# Designing a helical minibinder for an Owenweeksia tetratricopeptide repeat protein

This site asks a binder to cover exposed hydrophobic side chains and bare backbone while accommodating the charged and polar groups among them. The target is a tetratricopeptide repeat protein from Owenweeksia hongkongensis, possibly a single domain of it, and the binder has 92 residues. All structures and effects here come from modelling and remain untested by experiment.

Target sequence: MKNWLYVLLVSVFAFLNSNTAWCQNAVELGDLYEQLSGESEEGLALLLEKIGEPDNNRERASKGVLLMKFAAFQSGPGDKLSTFKEGHTLLENAISKEPENSEYLFFRLLIQENAPRILGYSDNIEADASKIRESYNGLSQELKNAILAYSKTSKALNSEDLD

Starting binder: HLSEEEREALIEKEKGDIVNLAKDIKESSKKLRRLIAAAAAAGGGDEEKIAAVKKELKFLIRYIIVFLIYTIQFIRESPGHAEDLFKDLAKV

This is the structural model for those sequences.
Amino acid sequence: MKNWLYVLLVSVFAFLNSNTAWCQNAVELGDLYEQLSGESEEGLALLLEKIGEPDNNRERASKGVLLMKFAAFQSGPGDKLSTFKEGHTLLENAISKEPENSEYLFFRLLIQENAPRILGYSDNIEADASKIRESYNGLSQELKNAILAYSKTSKALNSEDLD
Amino acid sequence: HLSEEEREALIEKEKGDIVNLAKDIKESSKKLRRLIAAAAAAGGGDEEKIAAVKKELKFLIRYIIVFLIYTIQFIRESPGHAEDLFKDLAKV
């Protein structure tokens, strides 16, 4: 009897919260950049579920970078590499459509600087970092904040080189 | 510190992971052959098709490298199970 009451209350609460979240149907920049800086499997999985099938190029790039981080949490090396491959495909396709988009280049830099060396995914680090430095002052404040925070640990993005 | 049951479960998981990598190599090789055929049919001037070949080849190489590392490590750490691994790999 009490278990059914708790199930009912949780279901109503989840329904009310789902309607609120549904009215905000885009992934917020703060949530995205928080998960990119952290190591939360659950946080990555929630954002990936929220995106689902990408509806636009930014969601494609966002899902790409999230999958590439999420790959570390897969149970076996084949699953890790296949998840990484899916994310790589999405991010590179998004960049091919918008090759000057500094947010997407920032996503690639994040992955390429931190991917295991055995993946050999590092071909764009210097070019992407250079483009991000050139464009930095014209970027949105939220993206600037994310780039500046990352630059404190990045080798390619020296925080002193950002205005 | 693992119990004997925990060690045996880990060994079975590691064999499964290596077998799954072999399956991934097989599937990536099949896809690569199809991509090469498509690029050849386009006469070699279709840059999109050539880029798809290059990308799949890079991932195939990654699968192979990871497979070799895991296999070598398994043989070193669990030599008494190497024959069972090779029997499982032969089924792929």

The target presents a helical stretch from P77 to T89, with a second patch around I118 and L119. Binder helix 1 lies against P77 and G78, while helix 2 runs along L81, K85 and H88. Each mutant is compared with its parent, the best design at that point.

## L21V and Y63A

L21V with Y63A has a strongly negative predicted effect. In the parent, binder L21 covers target P77 and G78, while binder Y63 rests on L81 and hydrogen bonds to S82. The mutant cannot be placed reliably, perhaps because the smaller side chains leave this surface uncovered.

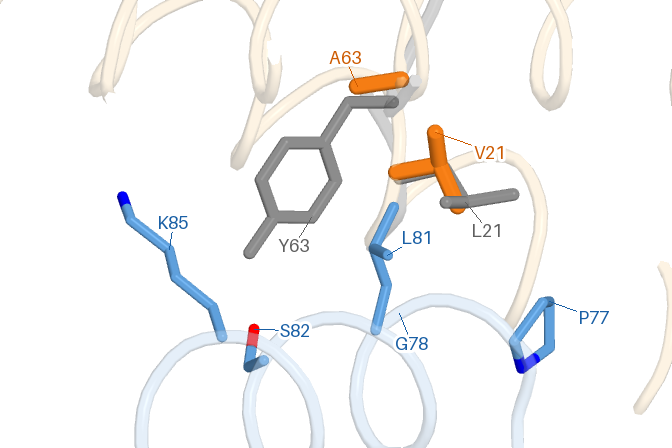
L21V and Y63A overlaid on the parent's pose, with old side chains gray, new ones orange, and target P77, G78, L81, S82 and K85 blue. The close-ups each come from a single predicted structure, whose polar contacts are dashed; a bond that most other predictions lack is treated as absent in the text.

## E56N and R62Y

Predicted binding is much weaker with E56N and R62Y. Binder E56 forms a salt bridge with target K85, and binder R62 lies against L81 and hydrogen bonds to the L119 backbone. Asparagine lacks the charge and tyrosine the flexibility, so either could explain why no dependable complex emerges.

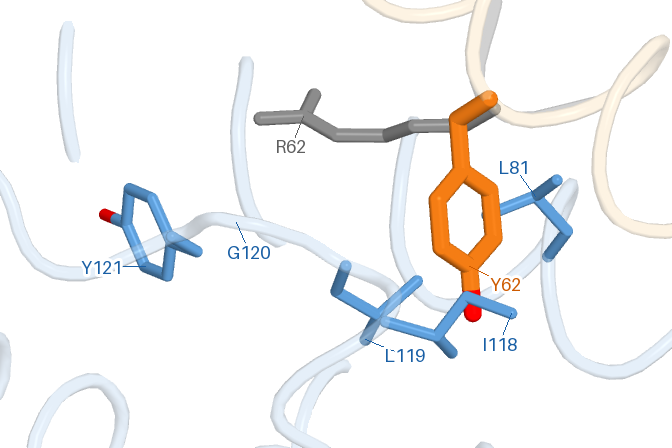
R62Y on the parent's pose, near target L81 and I118 to Y121.

## K55S and F59E

K55S with F59E is predicted to be tolerated, with no gain, so the parent stays. Binder S55 gives up lysine's contacts with target H88 and T89. Binder E59 touches only K85, whereas phenylalanine also reached L81, F84 and H88. New packing and a hydrogen bond between binder R62 and target Y121 may compensate.

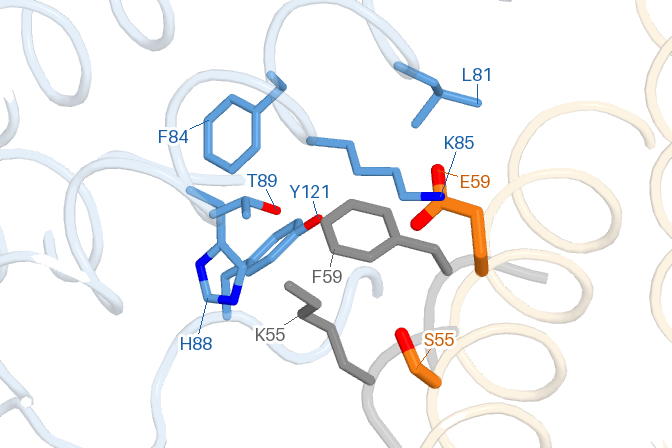
K55S and F59E with target L81, F84, K85, H88, T89 and Y121.

## E27K and K87E

The charge reversals E27K and K87E leave predicted binding essentially unchanged and are not kept. These positions, in binder helices 1 and 3, have no lasting contact with the target before or after.

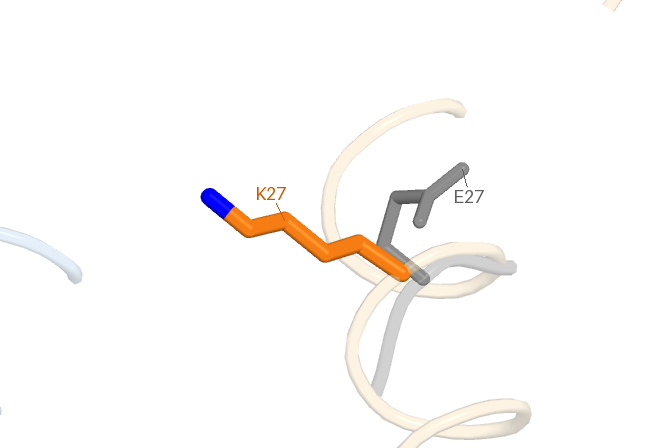
E27K, with no target residue close enough to draw.

## D24L and F59Y

D24L with F59Y outperforms the parent in silico and replaces it. Binder D24 only grazed target G78 and S82, whereas leucine settles against both. Binder Y59 stays on K85 and H88 and adds a hydrogen bond to H88, though it leaves L81 and F84. Binder N20 also gains a hydrogen bond to target D79, while binder Y63 loses its bond to S82. Either substitution could supply the benefit.

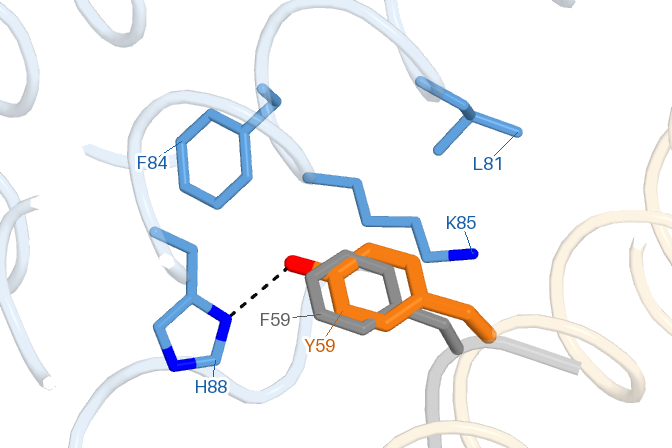
F59Y beside target L81, F84, K85 and H88.

## L21I and V66M

L21I with V66M is predicted to be highly damaging. Binder L21 and V66 both touch target P77, with L21 also on G78 and V66 on L81. The model finds no convincing arrangement for the mutant. Since both replacements are hydrophobic, shape is the likelier problem.

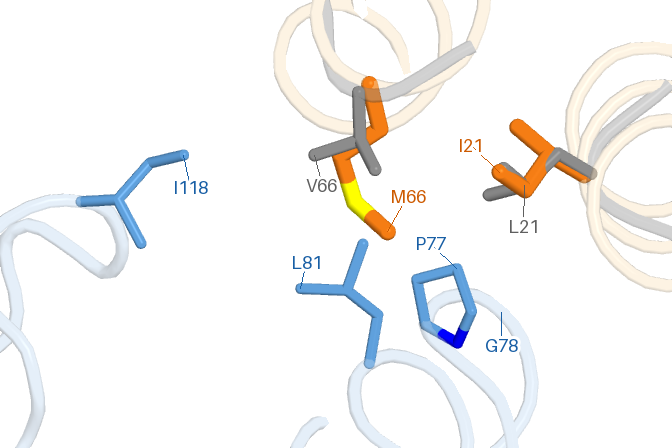
L21I and V66M on the parent's pose, near target P77, G78, L81 and I118.

## L24F and Y63Q

Together, L24F and Y63Q are predicted to diminish binding sharply. In the parent, binder L24 sits on target G78 and S82, and binder Y63 on L81. The mutant's position is uncertain, but trading an aromatic ring for a polar amide may leave L81 poorly covered. The part played by F24 is unresolved.

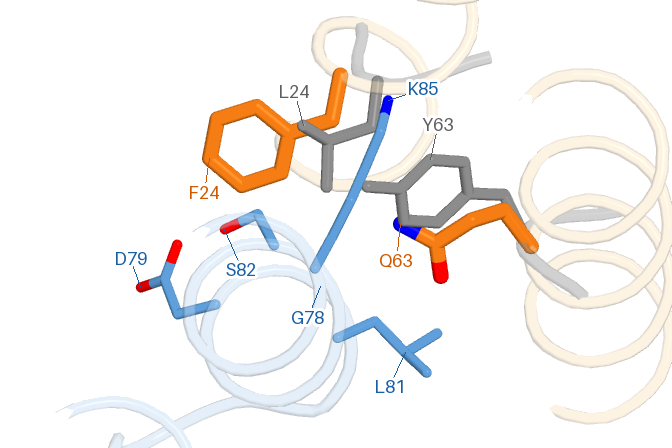
L24F and Y63Q on the parent's pose, near target G78, D79, L81, S82 and K85.

## K55Y and Y59L

The mutant carrying K55Y and Y59L underperforms badly in silico and yields no trustworthy complex. Binder K55 and Y59 sit a helical turn apart, both touching target H88 and hydrogen bonding to T89 and H88 respectively. Leucine cannot supply tyrosine's bond, and a ring at 55 may fit poorly.

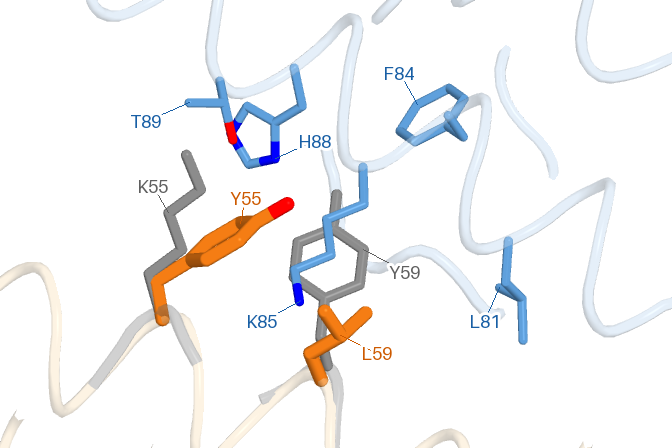
K55Y and Y59L on the parent's pose, near target L81, F84, K85, H88 and T89.

## E56N and Y59F

For E56N with Y59F, the predicted effect is strongly negative. Binder N56 reduces the salt bridge with target K85 to a hydrogen bond. Binder F59 packs against F84, K85 and H88 but has no hydroxyl to bond with H88. The link from binder N20 to target D79 also disappears. These polar losses plausibly matter, though their shares cannot be separated.

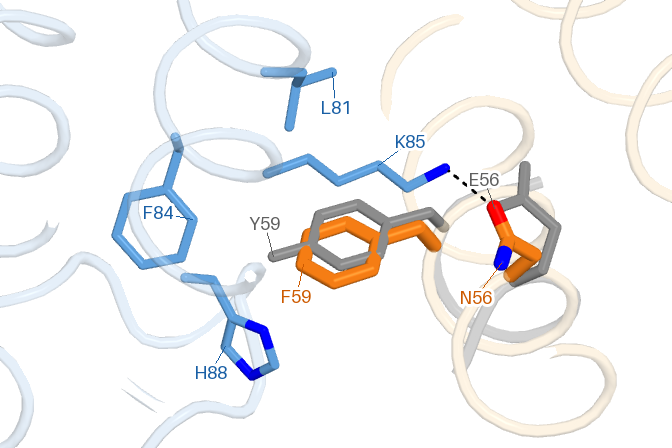
E56N and Y59F with target L81, F84, K85 and H88.

## R62F and Y63F

Predicted binding is far weaker with R62F and Y63F. Binder R62 touches target L119 and bonds to its backbone, while binder Y63 covers L81. The mutant has no well-defined placement. Y63F removes only a hydroxyl, so a rigid ring at 62 is the likelier, but unproven, cause.

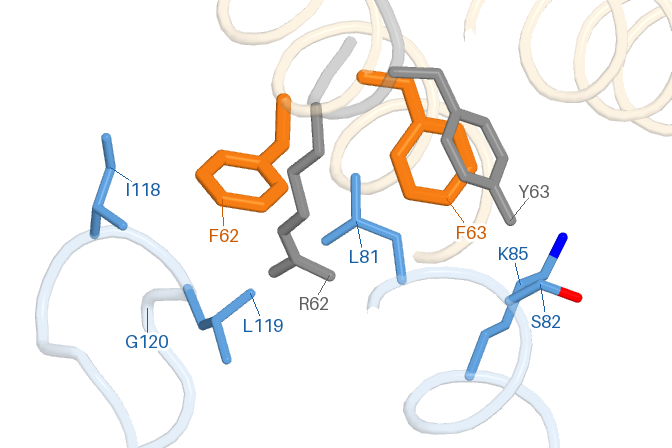
R62F and Y63F on the parent's pose, near target L81, S82, K85 and I118 to G120.

## A40K and R62I

A40K with R62I is predicted to be advantageous, and this mutant becomes the parent. Binder position 40 stays clear of the target. Binder I62 gives up arginine's backbone bond but nestles against target L81 and L119, while binder K58 gains a bond to the G120 backbone. An aliphatic group between two leucines is a plausible explanation, although A40K could contribute indirectly.

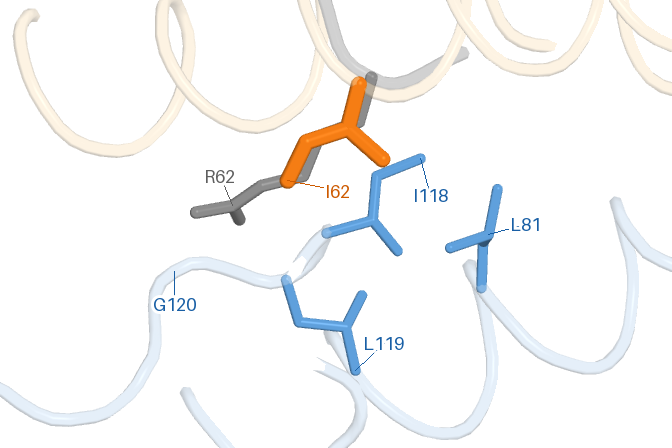
R62I beside target L81, I118, L119 and G120.

## K55R and Y59W

K55R with Y59W is neutral in silico and is not carried forward. Binder R55 loses lysine's hold on target H88 and T89. Binder W59 lacks the hydrogen bond to H88 but spreads over F84, K85 and H88, which may offset the losses.

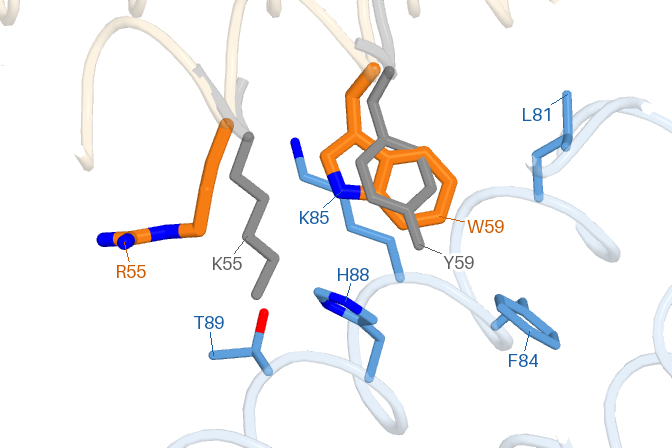
K55R and Y59W with target L81, F84, K85, H88 and T89.

## Y59V

Y59V alone is predicted to be severely damaging. Binder Y59 lies along target K85 and bonds to H88, and with valine the model no longer settles on a complex. Phenylalanine, tryptophan and even glutamate reach K85 in other designs, suggesting that valine is too short. Its branching also suits helices poorly.

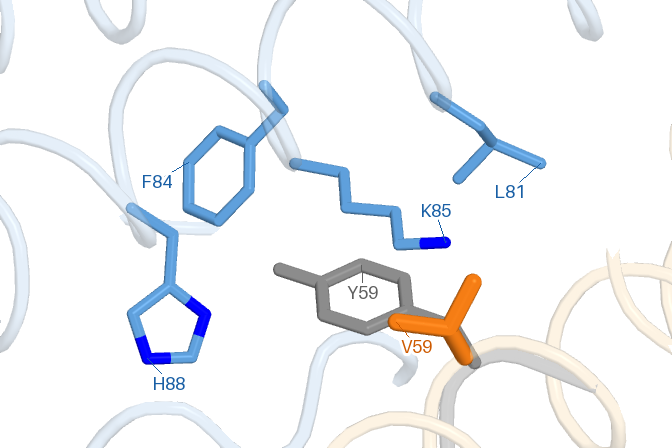
Y59V on the parent's pose, near target L81, F84, K85 and H88.

## K55L

K55L is predicted to boost binding and joins the parent. Lysine at this binder position touched target H88 and T89, hydrogen bonding to the latter, whereas leucine packs against K85 and H88. Nearby, binder K58 gains contact with H88, and binder Y59 with F84. Leucine probably helps by covering the hydrocarbon stem of K85 without bringing another positive charge close.

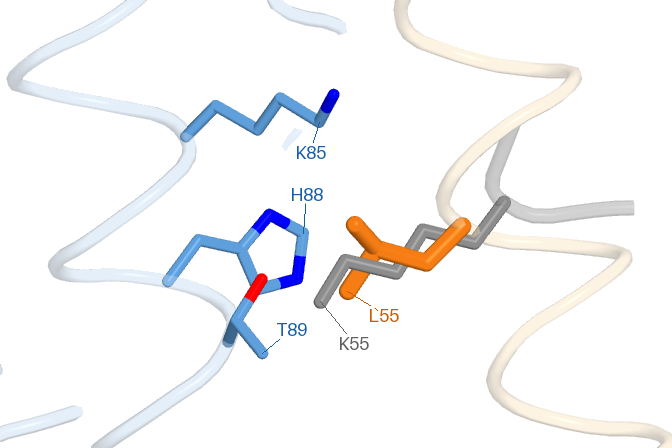
K55L beside target K85, H88 and T89.

## N20L and I62L

N20L with I62L is predicted to be tolerated but brings no advantage, so the parent stands. Binder L20 trades the hydrogen bond to target D79 for contact with G78. Binder L62 keeps L81 and L119 and adds I118. The extra packing may simply balance the lost bond.

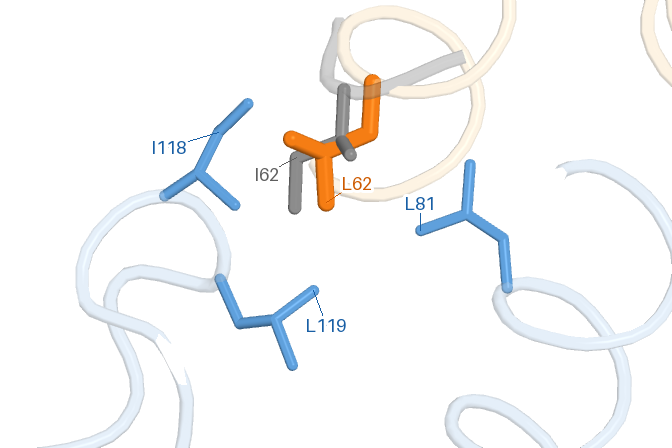
I62L beside target L81, I118 and L119.

## L24Y

L24Y makes little difference to predicted binding and is not adopted. Binder Y24 keeps leucine's contacts with target G78 and S82, and also touches and hydrogen bonds to D79. The contacts do not explain the lack of gain. A ring can evidently fit here, which points toward Y63Q in the earlier L24F mutant.

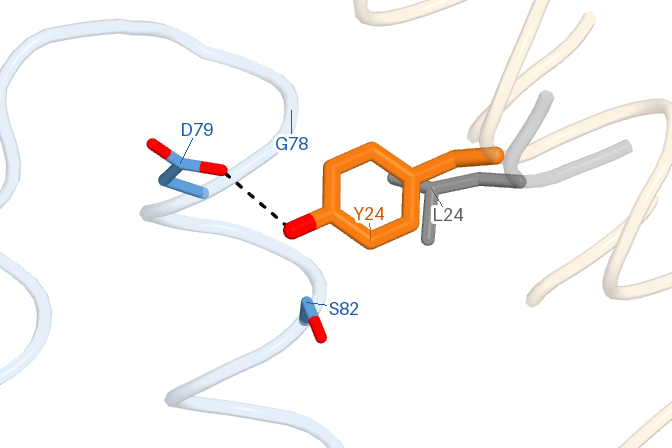
L24Y beside target G78, D79 and S82.

## The resulting design

The best design carries D24L, A40K, K55L, F59Y and R62I. It far outperforms the starting binder in silico, and its interface is modelled with confidence.

Final binder: HLSEEEREALIEKEKGDIVNLAKLIKESSKKLRRLIAAAKAAGGGDEEKIAAVKLELKYLIIYIIVFLIYTIQFIRESPGHAEDLFKDLAKV

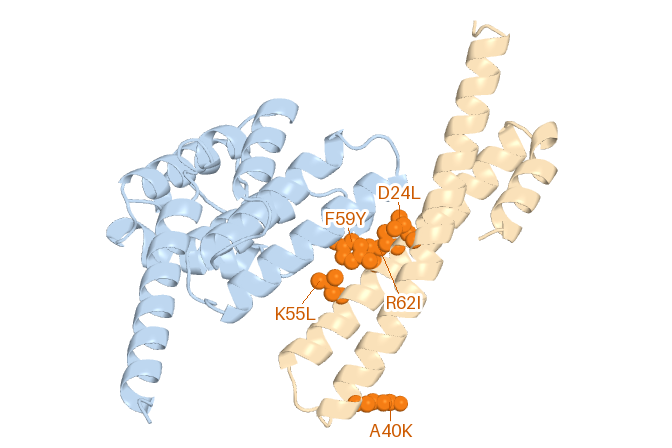
The whole final complex, with the target pale blue, the binder pale orange and side chains that differ from the start as orange spheres.

## What this target wants

The predictions favor hydrophobic cover along the target helix. Binder L21, L24, Y63, V66 and Y70 cover the stretch from target P77 to S82, and position 24 also accepts tyrosine. Position 62 suits isoleucine or leucine against target L81 and L119. Around target K85 and H88, the favored arrangement is leucine at binder 55, tyrosine or perhaps tryptophan at 59, and glutamate at 56 for the salt bridge. Binder K13, N20 and K58 add hydrogen bonds to target S75, D79 and the L119–G120 backbone respectively.

The clearest thing to avoid is valine at binder 59. The predictions also disfavor rings at 62, asparagine at 56, and replacing L21, Y63 or V66, although each of these warnings rests on paired substitutions.